Q: What surface of the target does this antibody Fv cover? The target is a DUF1150 family protein from Rhodobacterales.

Target: MAEPRETRIDQIDQVPRIVYVRAVDKAALPQDLQEATADIPAPYSLHAPDGERLAIVRDQKLAFLLARQNDLTPVYVN

Starting design: VH: QVQLVQSGAEVKKPGSSVKVSCKASGYTFKDYVTHWVRQAPGQGLEWMGEINLGFRATDYNQRFKGRVTITADESTSTAYMELSSLRSEDTAVYYCARPLGPIDRGLDIWGQGTLVTVSS VL: DIVMTQTPLSLSVTPGQPASISCRSSQSVTDDDGYSYLHWYLQKPGQSPQLLIYEGSKRYSGVPDRFSGSGSGTDFTLKISRVEAEDVGVYYCMQQIQLPLTFGQGTKLEIK

Here is the predicted structure of the unmutated complex.
Amino acid sequence: MAEPRETRIDQIDQVPRIVYVRAVDKAALPQDLQEATADIPAPYSLHAPDGERLAIVRDQKLAFLLARQNDLTPVYVN
Amino acid sequence: QVQLVQSGAEVKKPGSSVKVSCKASGYTFKDYVTHWVRQAPGQGLEWMGEINLGFRATDYNQRFKGRVTITADESTSTAYMELSSLRSEDTAVYYCARPLGPIDRGLDIWGQGTLVTVSS
Amino acid sequence: DIVMTQTPLSLSVTPGQPASISCRSSQSVTDDDGYSYLHWYLQKPGQSPQLLIYEGSKRYSGVPDRFSGSGSGTDFTLKISRVEAEDVGVYYCMQQIQLPLTFGQGTKLEIK
């Protein structure tokens, strides 16, 4: 399993501690993101509690790893 | 049309700073990491750092020892790279680039490059 | 830092002949699921780099099928089945499995 790239959080007070992990509906993405994910069978996204999309990754395992690397608690949602 | 357009060439004195801009168009800027890569004359490519707007996070190549600062303005879809305490060996072409998708998968769109010349 | 070593550093090829460029990394750039975070770029004279091959073997959109990539782990190869004049430039491999991202030294391809 590839280790996601590390990131630094510049403003701790404004970084959400819980992040929601959700399977991506590719058809609902903007066209550039549909093209960028066309060869990824089941991408996942991470969302802040306010719904803001933080990232799209190639699988659920990477979503959880990326959240933990940013000191966030990932929670899967349907 | 997806593209990255950079600011123009600069001539700087040692000890000063330079700030290069990179304006993105044709894609969802916030969802893509923006990378900065430089190339000294006749030399290879050197990664400088990146900004991830989703996580509001930056990462830098440690060899620049805090001299590089990468920022972005979402409202103008523009990334910036500032390099301080310039030395003659910082003379290079500076590129911004974005990956193939929101997942880092290789840098498919590159800016045209910005020549920064540092001379006394 | 992952060191990326390319061989050869330069090569001169008769048009229509094959070319092969090796990229070796100091540690694996292939993950446990078999995804390789290894990409190939061509920088033509006076131009920005352009992506050729991503994830070890996937051809980027618009790249001719005479370009192919192969390999896994620490050893990767870029092949050009029949070199053309437009292929002149410097070829770089790059790993993206960990920060800092690192490039090979480059392989300059010239036409004889």
């Amino acid at each position: 399993m590839a280790e996601p790239r590390e990131t630094r959080i510049d403003q701790i007070d404004q970084v959400p501690r819980i992040v929601y992990v959700r399977a991506v509906d590719k058809a609902a993405l903007p066209q550039d993101l549909q093209e960028a994910t066309a060869d990824i069978p089941a991408p996942y996204s991470l969302h802040a509690p306010d719904g803001e999309r933080l990232a799209i990754v190639r699988d659920q395992k990477l979503a959880f790893l990326l959240a933990r690397q940013n000191d966030l608690t990932p929670v899967y949602v349907n | 049309q997806v593209q990255l357009v950079q600011s123009g060439a600069e001539v700087k004195k040692p000890g000063s700073s330079v700030k290069v801009s990179c304006k993105a168009s044709g894609y969802t800027f916030k969802d893509y990491v923006t990378h900065w890569v430089r190339q000294a004359p006749g030399q290879g490519l050197e990664w400088m750092g990146e900004i991830n707007l989703g996580f509001r996070a930056t990462d830098y190549n440690q060899r620049f020892k805090g001299r590089v600062t990468i920022t972005a303005d979402e409202s103008t879809s523009t990334a910036y790279m500032e390099l301080s305490s310039l030395r003659s060996e910082d003379t290079a072409v500076y590129y911004c680039a974005r990956p193939l998708g929101p997942i880092d998968r290789g840098l498919d769109i590159w800016g045209q490059g910005t020549l920064v010349t540092v001379s006394s | 830092d992952i060191v990326m070593t390319q061989t050869p550093l330069s090569l001169s090829v008769t048009p229509g002949q094959p070319a092969s460029i090796s990229c070796r990394s100091s540690q694996s750039v292939t993950d446990d699921d078999g995804y390789s975070y290894l990409h190939w770029y061509l920088q033509k004279p006076g131009q920005s780099p352009q992506l050729l091959i991503y994830e070890g073997s996937k051809r980027y959109s618009g790249v001719p099928d005479r370009f192919s990539g192969s390999g896994s782990g620490t050893d990767f190869t870029l092949k050009i089945s029949r070199v053309e004049a437009e292929d002149v430039g410097v070829y770089y491999c790059m790993q993206q499995i960990q920060l800092p991202l690192t490039f090979g030294q480059g392989t300059k391809l010239e036409i004889k």

A: It covers a hydrophobic strand, Leu54 through Val57, and nearby helices carrying Leu33 and Leu66, with charged residues around the rim. Binder residues take H: or L: for the heavy or light chain, target residues have no prefix, and numbering is sequential along each chain. Every structure here is predicted, and every statement about binding is computed from those structures, not measured.

Q: What does H:His35 to Glu do?

A: The histidine has no consistent target contact, and predicted binding stays about the same. The pose shifts, but glutamate finds no partner either, so the starting design remains the parent sequence.

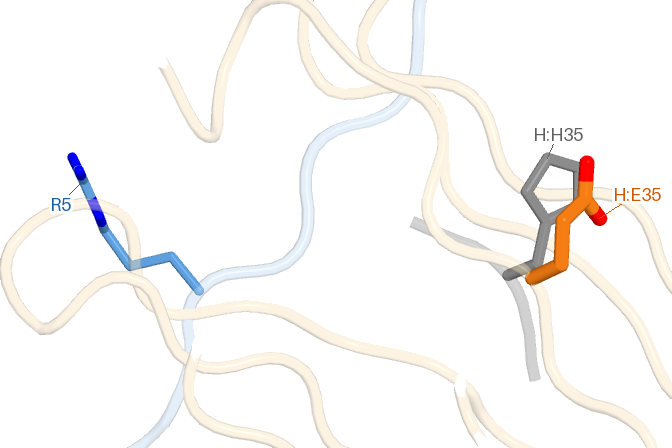
H:His35 to Glu near Arg5, with the old side chain gray, the new one orange and target residues blue. Only one of the repeated predictions is pictured each time, with dashes for its possible hydrogen bonds; the discussion ignores those that don't recur across predictions.

Q: What about H:Asp31 to Glu, H:Ala57 to Ser, H:Asp104 to Pro and H:Arg105 to Ser?

A: H:Asp31 touches Leu33 and forms a salt bridge with Arg53. H:Arg105 pairs with Asp39, touches Ile40 and hydrogen-bonds to the Ala36 backbone, while the other two only graze the target. This variant is predicted to bind worse. Its pose is too uncertain to interpret, though disturbed salt bridges are a plausible cause.

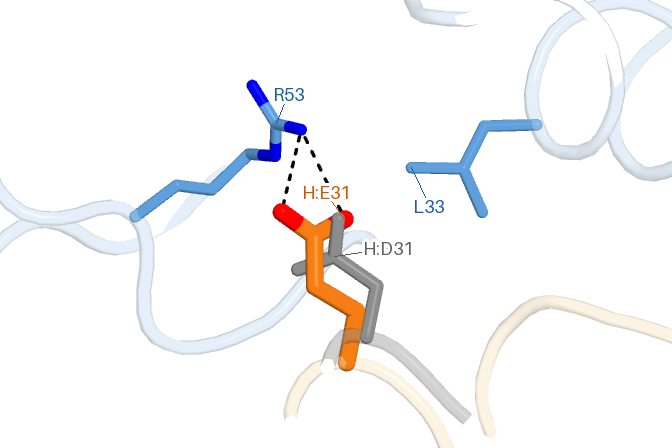
H:Asp31 to Glu, with Leu33 and Arg53.

Q: And H:Gly54 to Ser, H:Arg56 to Gly, H:Ile103 to Val and L:Leu99 to Pro?

A: In order, the originals brush Leu54, pair with Glu52, lie along Ile56 through Arg58, and touch Arg5. Expected binding is essentially unchanged. Serine rests against Leu54, valine keeps only Val57, and the other positions lose contact, so gains may offset losses.

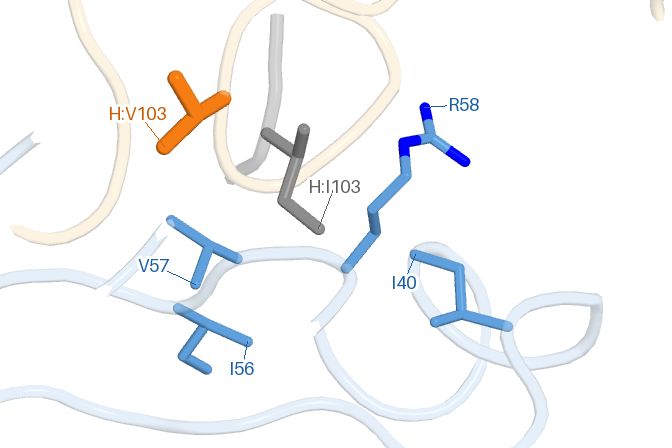
H:Ile103 to Val, with Ile40, Ile56, Val57 and Arg58.

Q: How does L:Gln96 to Glu fare?

A: The glutamine does not engage the target, and the variant is predicted to bind about as well. Glutamate also lacks a partner. The shifted pose loses the hydrogen bond from H:Arg105 to Ala36, apparently at little cost.

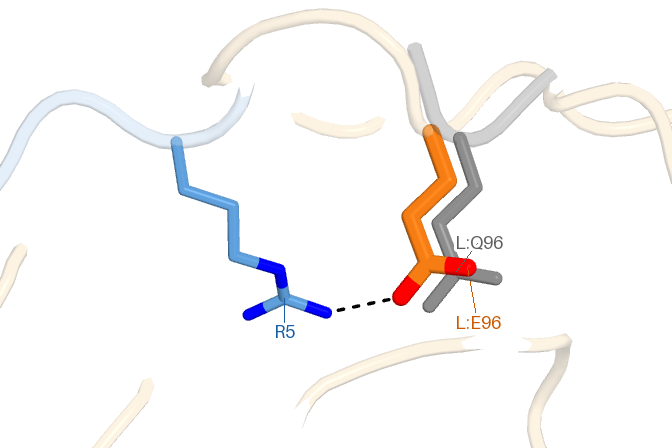
L:Gln96 to Glu, with Arg5.

Q: What happens with H:Tyr32 to His, H:Gly101 to Trp, H:Pro102 to Ile and H:Ile103 to Gln?

A: Tyrosine and proline touch Leu33, proline and isoleucine meet the strand, and glycine skims Ala36. Predicted binding holds level. Tryptophan spreads over Ala36, Thr37, Ile40, Ile56 and Val57, and H:Ile102 keeps Ile56, but histidine and glutamine hardly reach the target. The loop seems to trade one set of contacts for another.

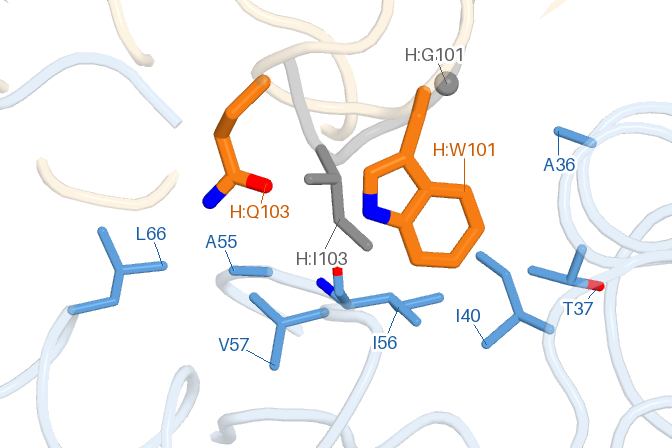
H:Ile103 to Gln and H:Gly101 to Trp, with the old binder laid onto the new pose near Ala36, Ile40, Ile56 and Val57.

Q: What about H:Glu50 to Trp?

A: The glutamate forms a salt bridge with Arg5. The variant is expected to be about as strong a binder. Tryptophan makes no lasting contact, and the pose shifts to bring H:Tyr32 against Ala36, so that bridge looks dispensable.

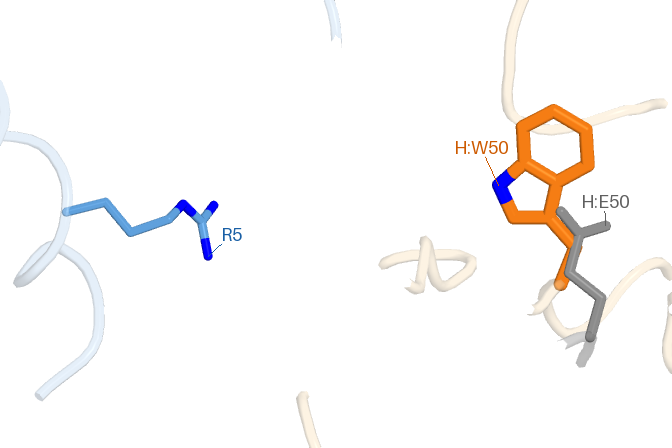
H:Glu50 to Trp, with Arg5.

Q: And L:Ile97 to Trp?

A: The isoleucine only grazes Ala2 and Glu3, and no real change in binding is predicted. Tryptophan settles on nothing in the shifted pose, which suggests its bulk goes unused.

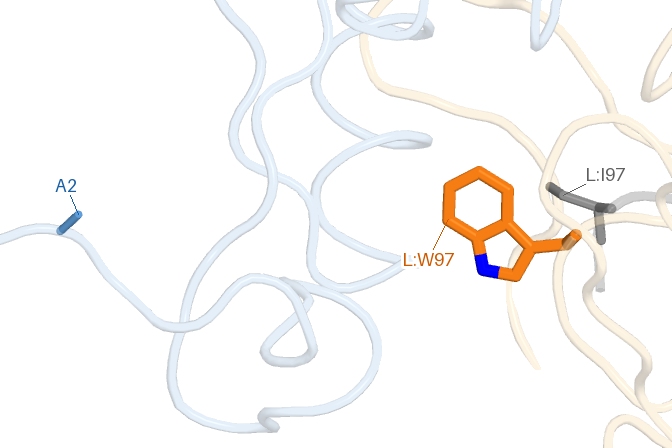
L:Ile97 to Trp, with Ala2.

Q: What do H:Arg56 to Ser and H:Ala57 to Ser do together?

A: Arginine pairs with Glu52, and alanine skims Thr7 through Ile9. Expected binding is similar, leaving the parent sequence unchanged. The pose moves, the bridge disappears and H:Ser57 just reaches Asn70, so the arginine seems optional here.

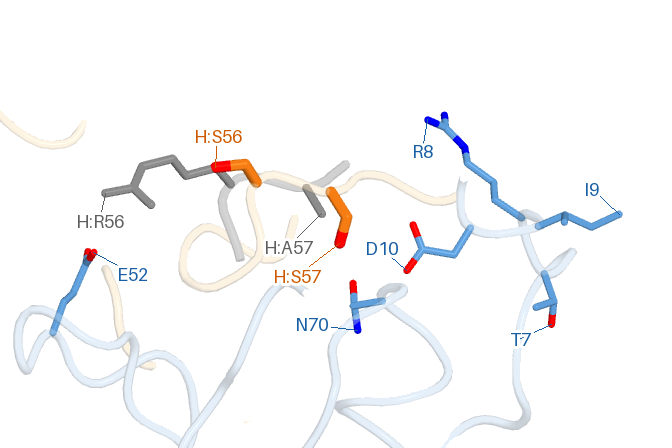
H:Ala57 to Ser and H:Arg56 to Ser, with Thr7, Ile9, Glu52 and Asn70.

Q: What about H:Pro99 to Ser?

A: This proline, at the base of CDR-H3, has no stable target contact. The variant is predicted to bind better and becomes the parent sequence. Serine makes no contact either, but the pose shifts: H:Pro102 reaches Leu66, and L:Asp33 moves away from the similarly charged Asp59. Removing proline's backbone constraint may let the loop settle differently.

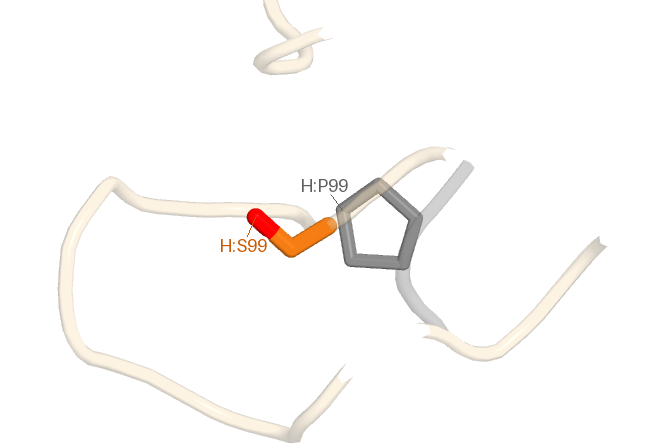
H:Pro99 to Ser, with no target residue close enough to draw.

Q: How do H:Phe55 to Leu and H:Ala57 to Ser fare on that background?

A: Phenylalanine lies against Leu46, Leu54, Ala55, Leu66, Asn70 and Leu72, while alanine brushes Asn70. A stronger binder is expected, and both mutations are carried forward. Leucine keeps Ala55 and Leu66, serine has no firm contact, and L:Lys58 gains a bridge to Asp39. A smaller hydrophobic side chain may seat more easily, but neither mutation is tested alone.

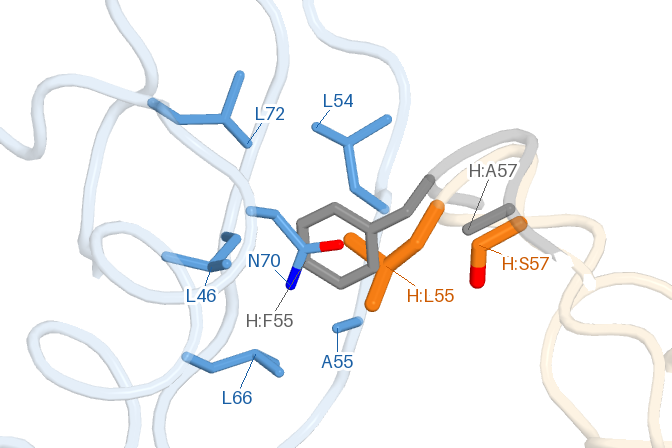
H:Phe55 to Leu and H:Ala57 to Ser, with Leu54, Ala55, Leu66 and Asn70.

Q: What about H:Arg56 to Asn, H:Ile103 to Met, H:Arg105 to Tyr and L:Tyr35 to Glu?

A: The arginines pair with Glu52 and Asp39, isoleucine contacts Ile40, Ile56 and Val57, and tyrosine leans on Arg58. This combination is predicted to bind far worse. Both bridges vanish, methionine moves to Leu62, H:Tyr105 touches Ile40, and glutamate scarcely reaches Arg58. Losing charge pairing and strand packing together probably explains it.

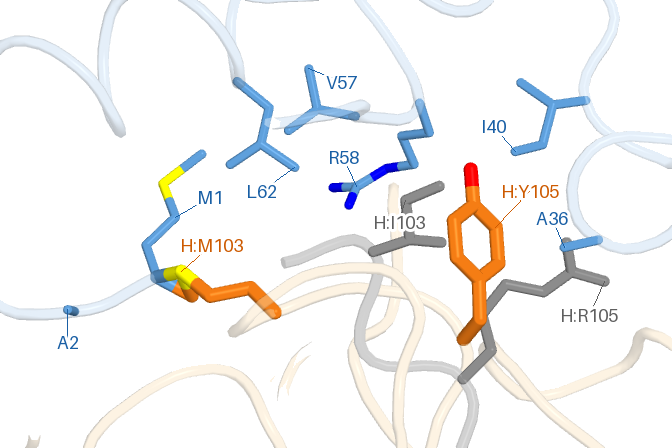
H:Arg105 to Tyr and H:Ile103 to Met, with Ala36, Ile40, Val57, Arg58 and Leu62.

Q: And H:Pro102 to Gly, H:Asp104 to Pro, L:Gln96 to Glu and L:Ile97 to Leu?

A: Only H:Pro102 engages the target beforehand, at Ala55, Val57 and Leu66. Predicted to bind better, this variant becomes the parent sequence. H:Gly102 forms a backbone-to-backbone hydrogen bond with Arg58, and H:Pro104 rests on Leu62, while the light-chain pair stays out of contact. The shifted pose also links H:Lys19 to Glu6 and H:Ser57 to Asn70. Glycine offers flexibility and a backbone NH that proline lacks, which may help, though this trial does not isolate it.

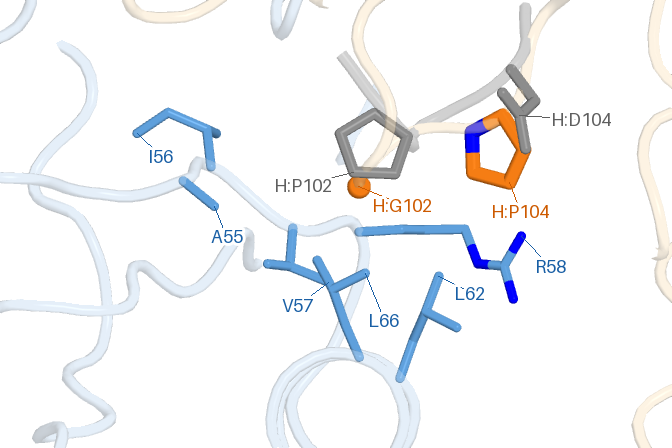
H:Pro102 to Gly and H:Asp104 to Pro, with Val57, Arg58, Leu62 and Leu66.

Q: What follows from H:Asp31 to Gly and H:Gly54 to Tyr?

A: Aspartate touches Leu33 and pairs with Arg53, while glycine skims Leu54. The result is expected to be a much weaker binder. Tyrosine covers Arg53 through Ala55, but H:Gly31 contacts nothing and H:Lys30 loses its hydrogen bond to the Arg53 backbone. The missing charge, the added bulk or both could displace the loops.

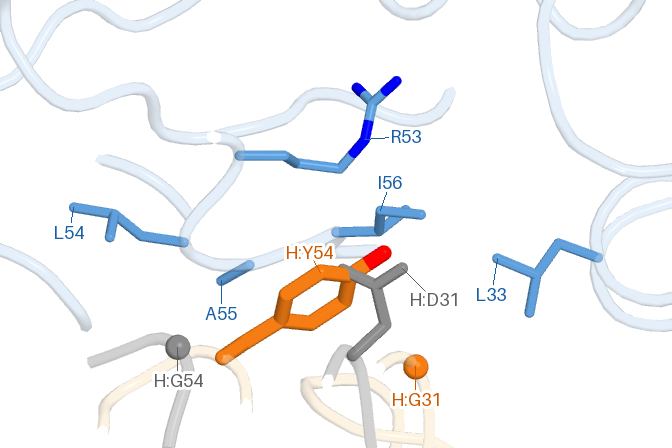
H:Gly54 to Tyr and H:Asp31 to Gly, with Leu33, Arg53, Leu54 and Ala55.

Q: What does L:Asp33 to Arg do?

A: The aspartate pairs with Lys61, and reversing its charge worsens predicted binding. Arginine pairs with Asp59 instead, but heavy-chain contacts with Asn70, Leu33 and Leu62 drop out. The new bridge apparently does not repay those losses.

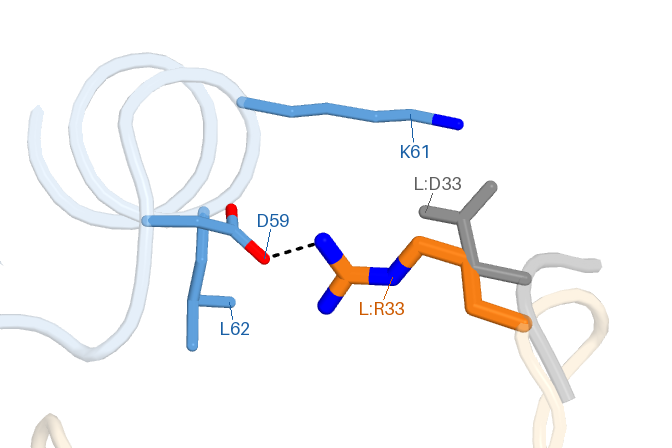
L:Asp33 to Arg, with Asp59, Lys61 and Leu62.

Q: How about H:Thr28 to Met, H:Asp31 to Gly, H:Arg56 to Ile and H:Gly102 to Tyr?

A: Threonine hydrogen-bonds to Asp32, aspartate and arginine pair with Arg53 and Glu52, and glycine bonds to the Arg58 backbone. Far worse binding is predicted. Tyrosine keeps that backbone bond and adds packing against Ala55, Val57 and Leu66, but the other three positions disengage. Extra hydrophobic contact seems unable to replace the polar rim.

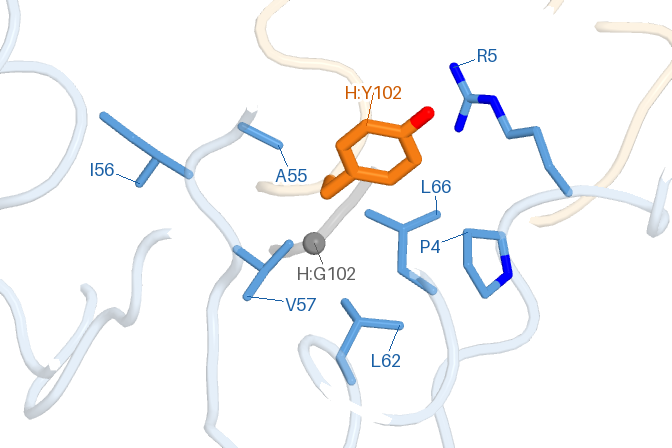
H:Gly102 to Tyr, with Ala55, Val57, Leu62 and Leu66.

Q: And H:Ile103 to Val with L:Leu101 to His?

A: Isoleucine sits against Ile40, Val57 and Arg58, whereas leucine has no regular target contact. This pair is expected to give a much weaker binder. Valine loses Arg58, histidine touches no target residue, and the H:Gly102 backbone bond disappears. Valine is tolerated in an earlier combination, so either the remodelled loop is more demanding or histidine disturbs it indirectly.

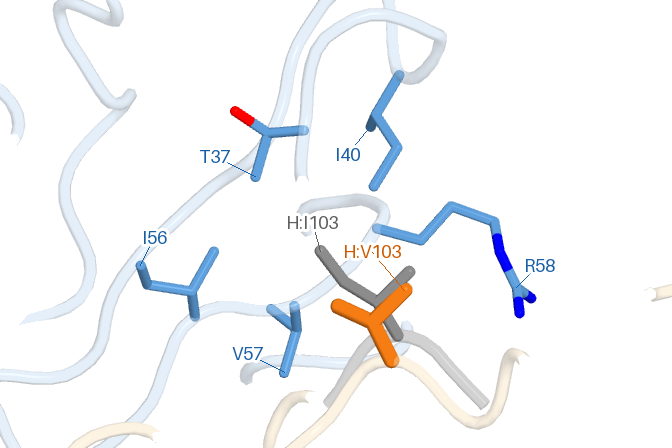
H:Ile103 to Val, with Thr37, Ile40, Ile56, Val57 and Arg58.

Q: What about H:Leu53 to Thr?

A: The leucine only brushes Thr7. The variant is predicted to bind worse. Threonine makes no contact, and the shifted pose breaks the bridges from H:Lys19 to Glu6 and H:Lys30 to Glu52. Direct contacts explain little, but leucine may support the shape of CDR-H2.

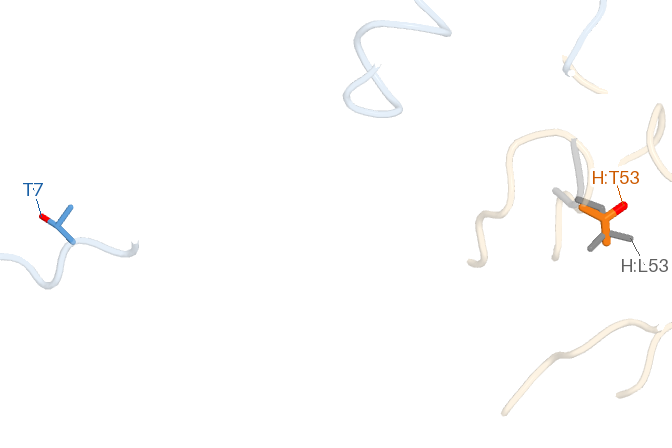
H:Leu53 to Thr, with Thr7.

Q: Which design is best overall?

A: It combines H:Phe55 to Leu, H:Ala57 to Ser, H:Pro99 to Ser, H:Pro102 to Gly, H:Asp104 to Pro, L:Gln96 to Glu and L:Ile97 to Leu. It is predicted to bind far better than the start, with moderate confidence in the modelled interface.

Final design: VH: QVQLVQSGAEVKKPGSSVKVSCKASGYTFKDYVTHWVRQAPGQGLEWMGEINLGLRSTDYNQRFKGRVTITADESTSTAYMELSSLRSEDTAVYYCARSLGGIPRGLDIWGQGTLVTVSS VL: DIVMTQTPLSLSVTPGQPASISCRSSQSVTDDDGYSYLHWYLQKPGQSPQLLIYEGSKRYSGVPDRFSGSGSGTDFTLKISRVEAEDVGVYYCMQELQLPLTFGQGTKLEIK

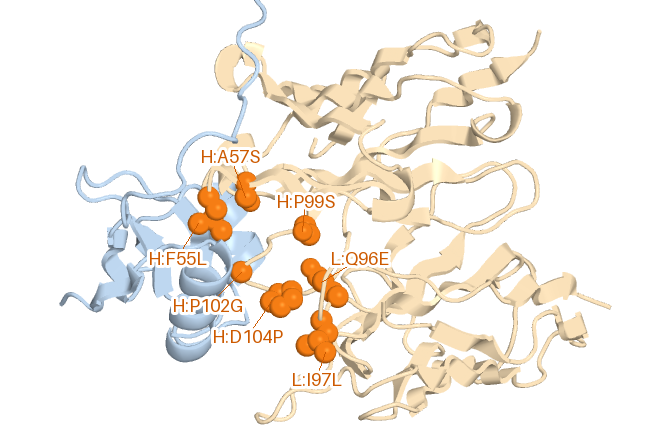
The final complex, with the target pale blue, the binder pale orange and side chains that differ from the start as orange spheres.

Q: What does this target want from a binder?

A: The predictions favor aliphatic side chains over the strand and its neighboring helices: H:Leu55 against Leu54, Ala55 and Leu66, and H:Ile103 against Ile40 and Val57. They also favor a CDR-H3 with H:Ser99 at its base, a backbone hydrogen bond from H:Gly102 to Arg58, and H:Pro104 on Leu62. Only H:Ser99 is shown to improve predicted binding on its own.

Around the rim, they favor complementary polar groups: H:Thr28 for Asp32, H:Lys30 for Glu52, H:Asp31 for Arg53, H:Arg105 for Asp39 and L:Asp33 for Lys61, with L:Tyr35 lying against Arg58.

They disfavor a positive charge in place of L:Asp33 and threonine in place of H:Leu53. Every combination replacing H:Asp31 or H:Arg105 is also predicted to bind worse, although neither is changed alone. No trial that adds a large aromatic side chain improves predicted binding, even when the ring covers more of the target.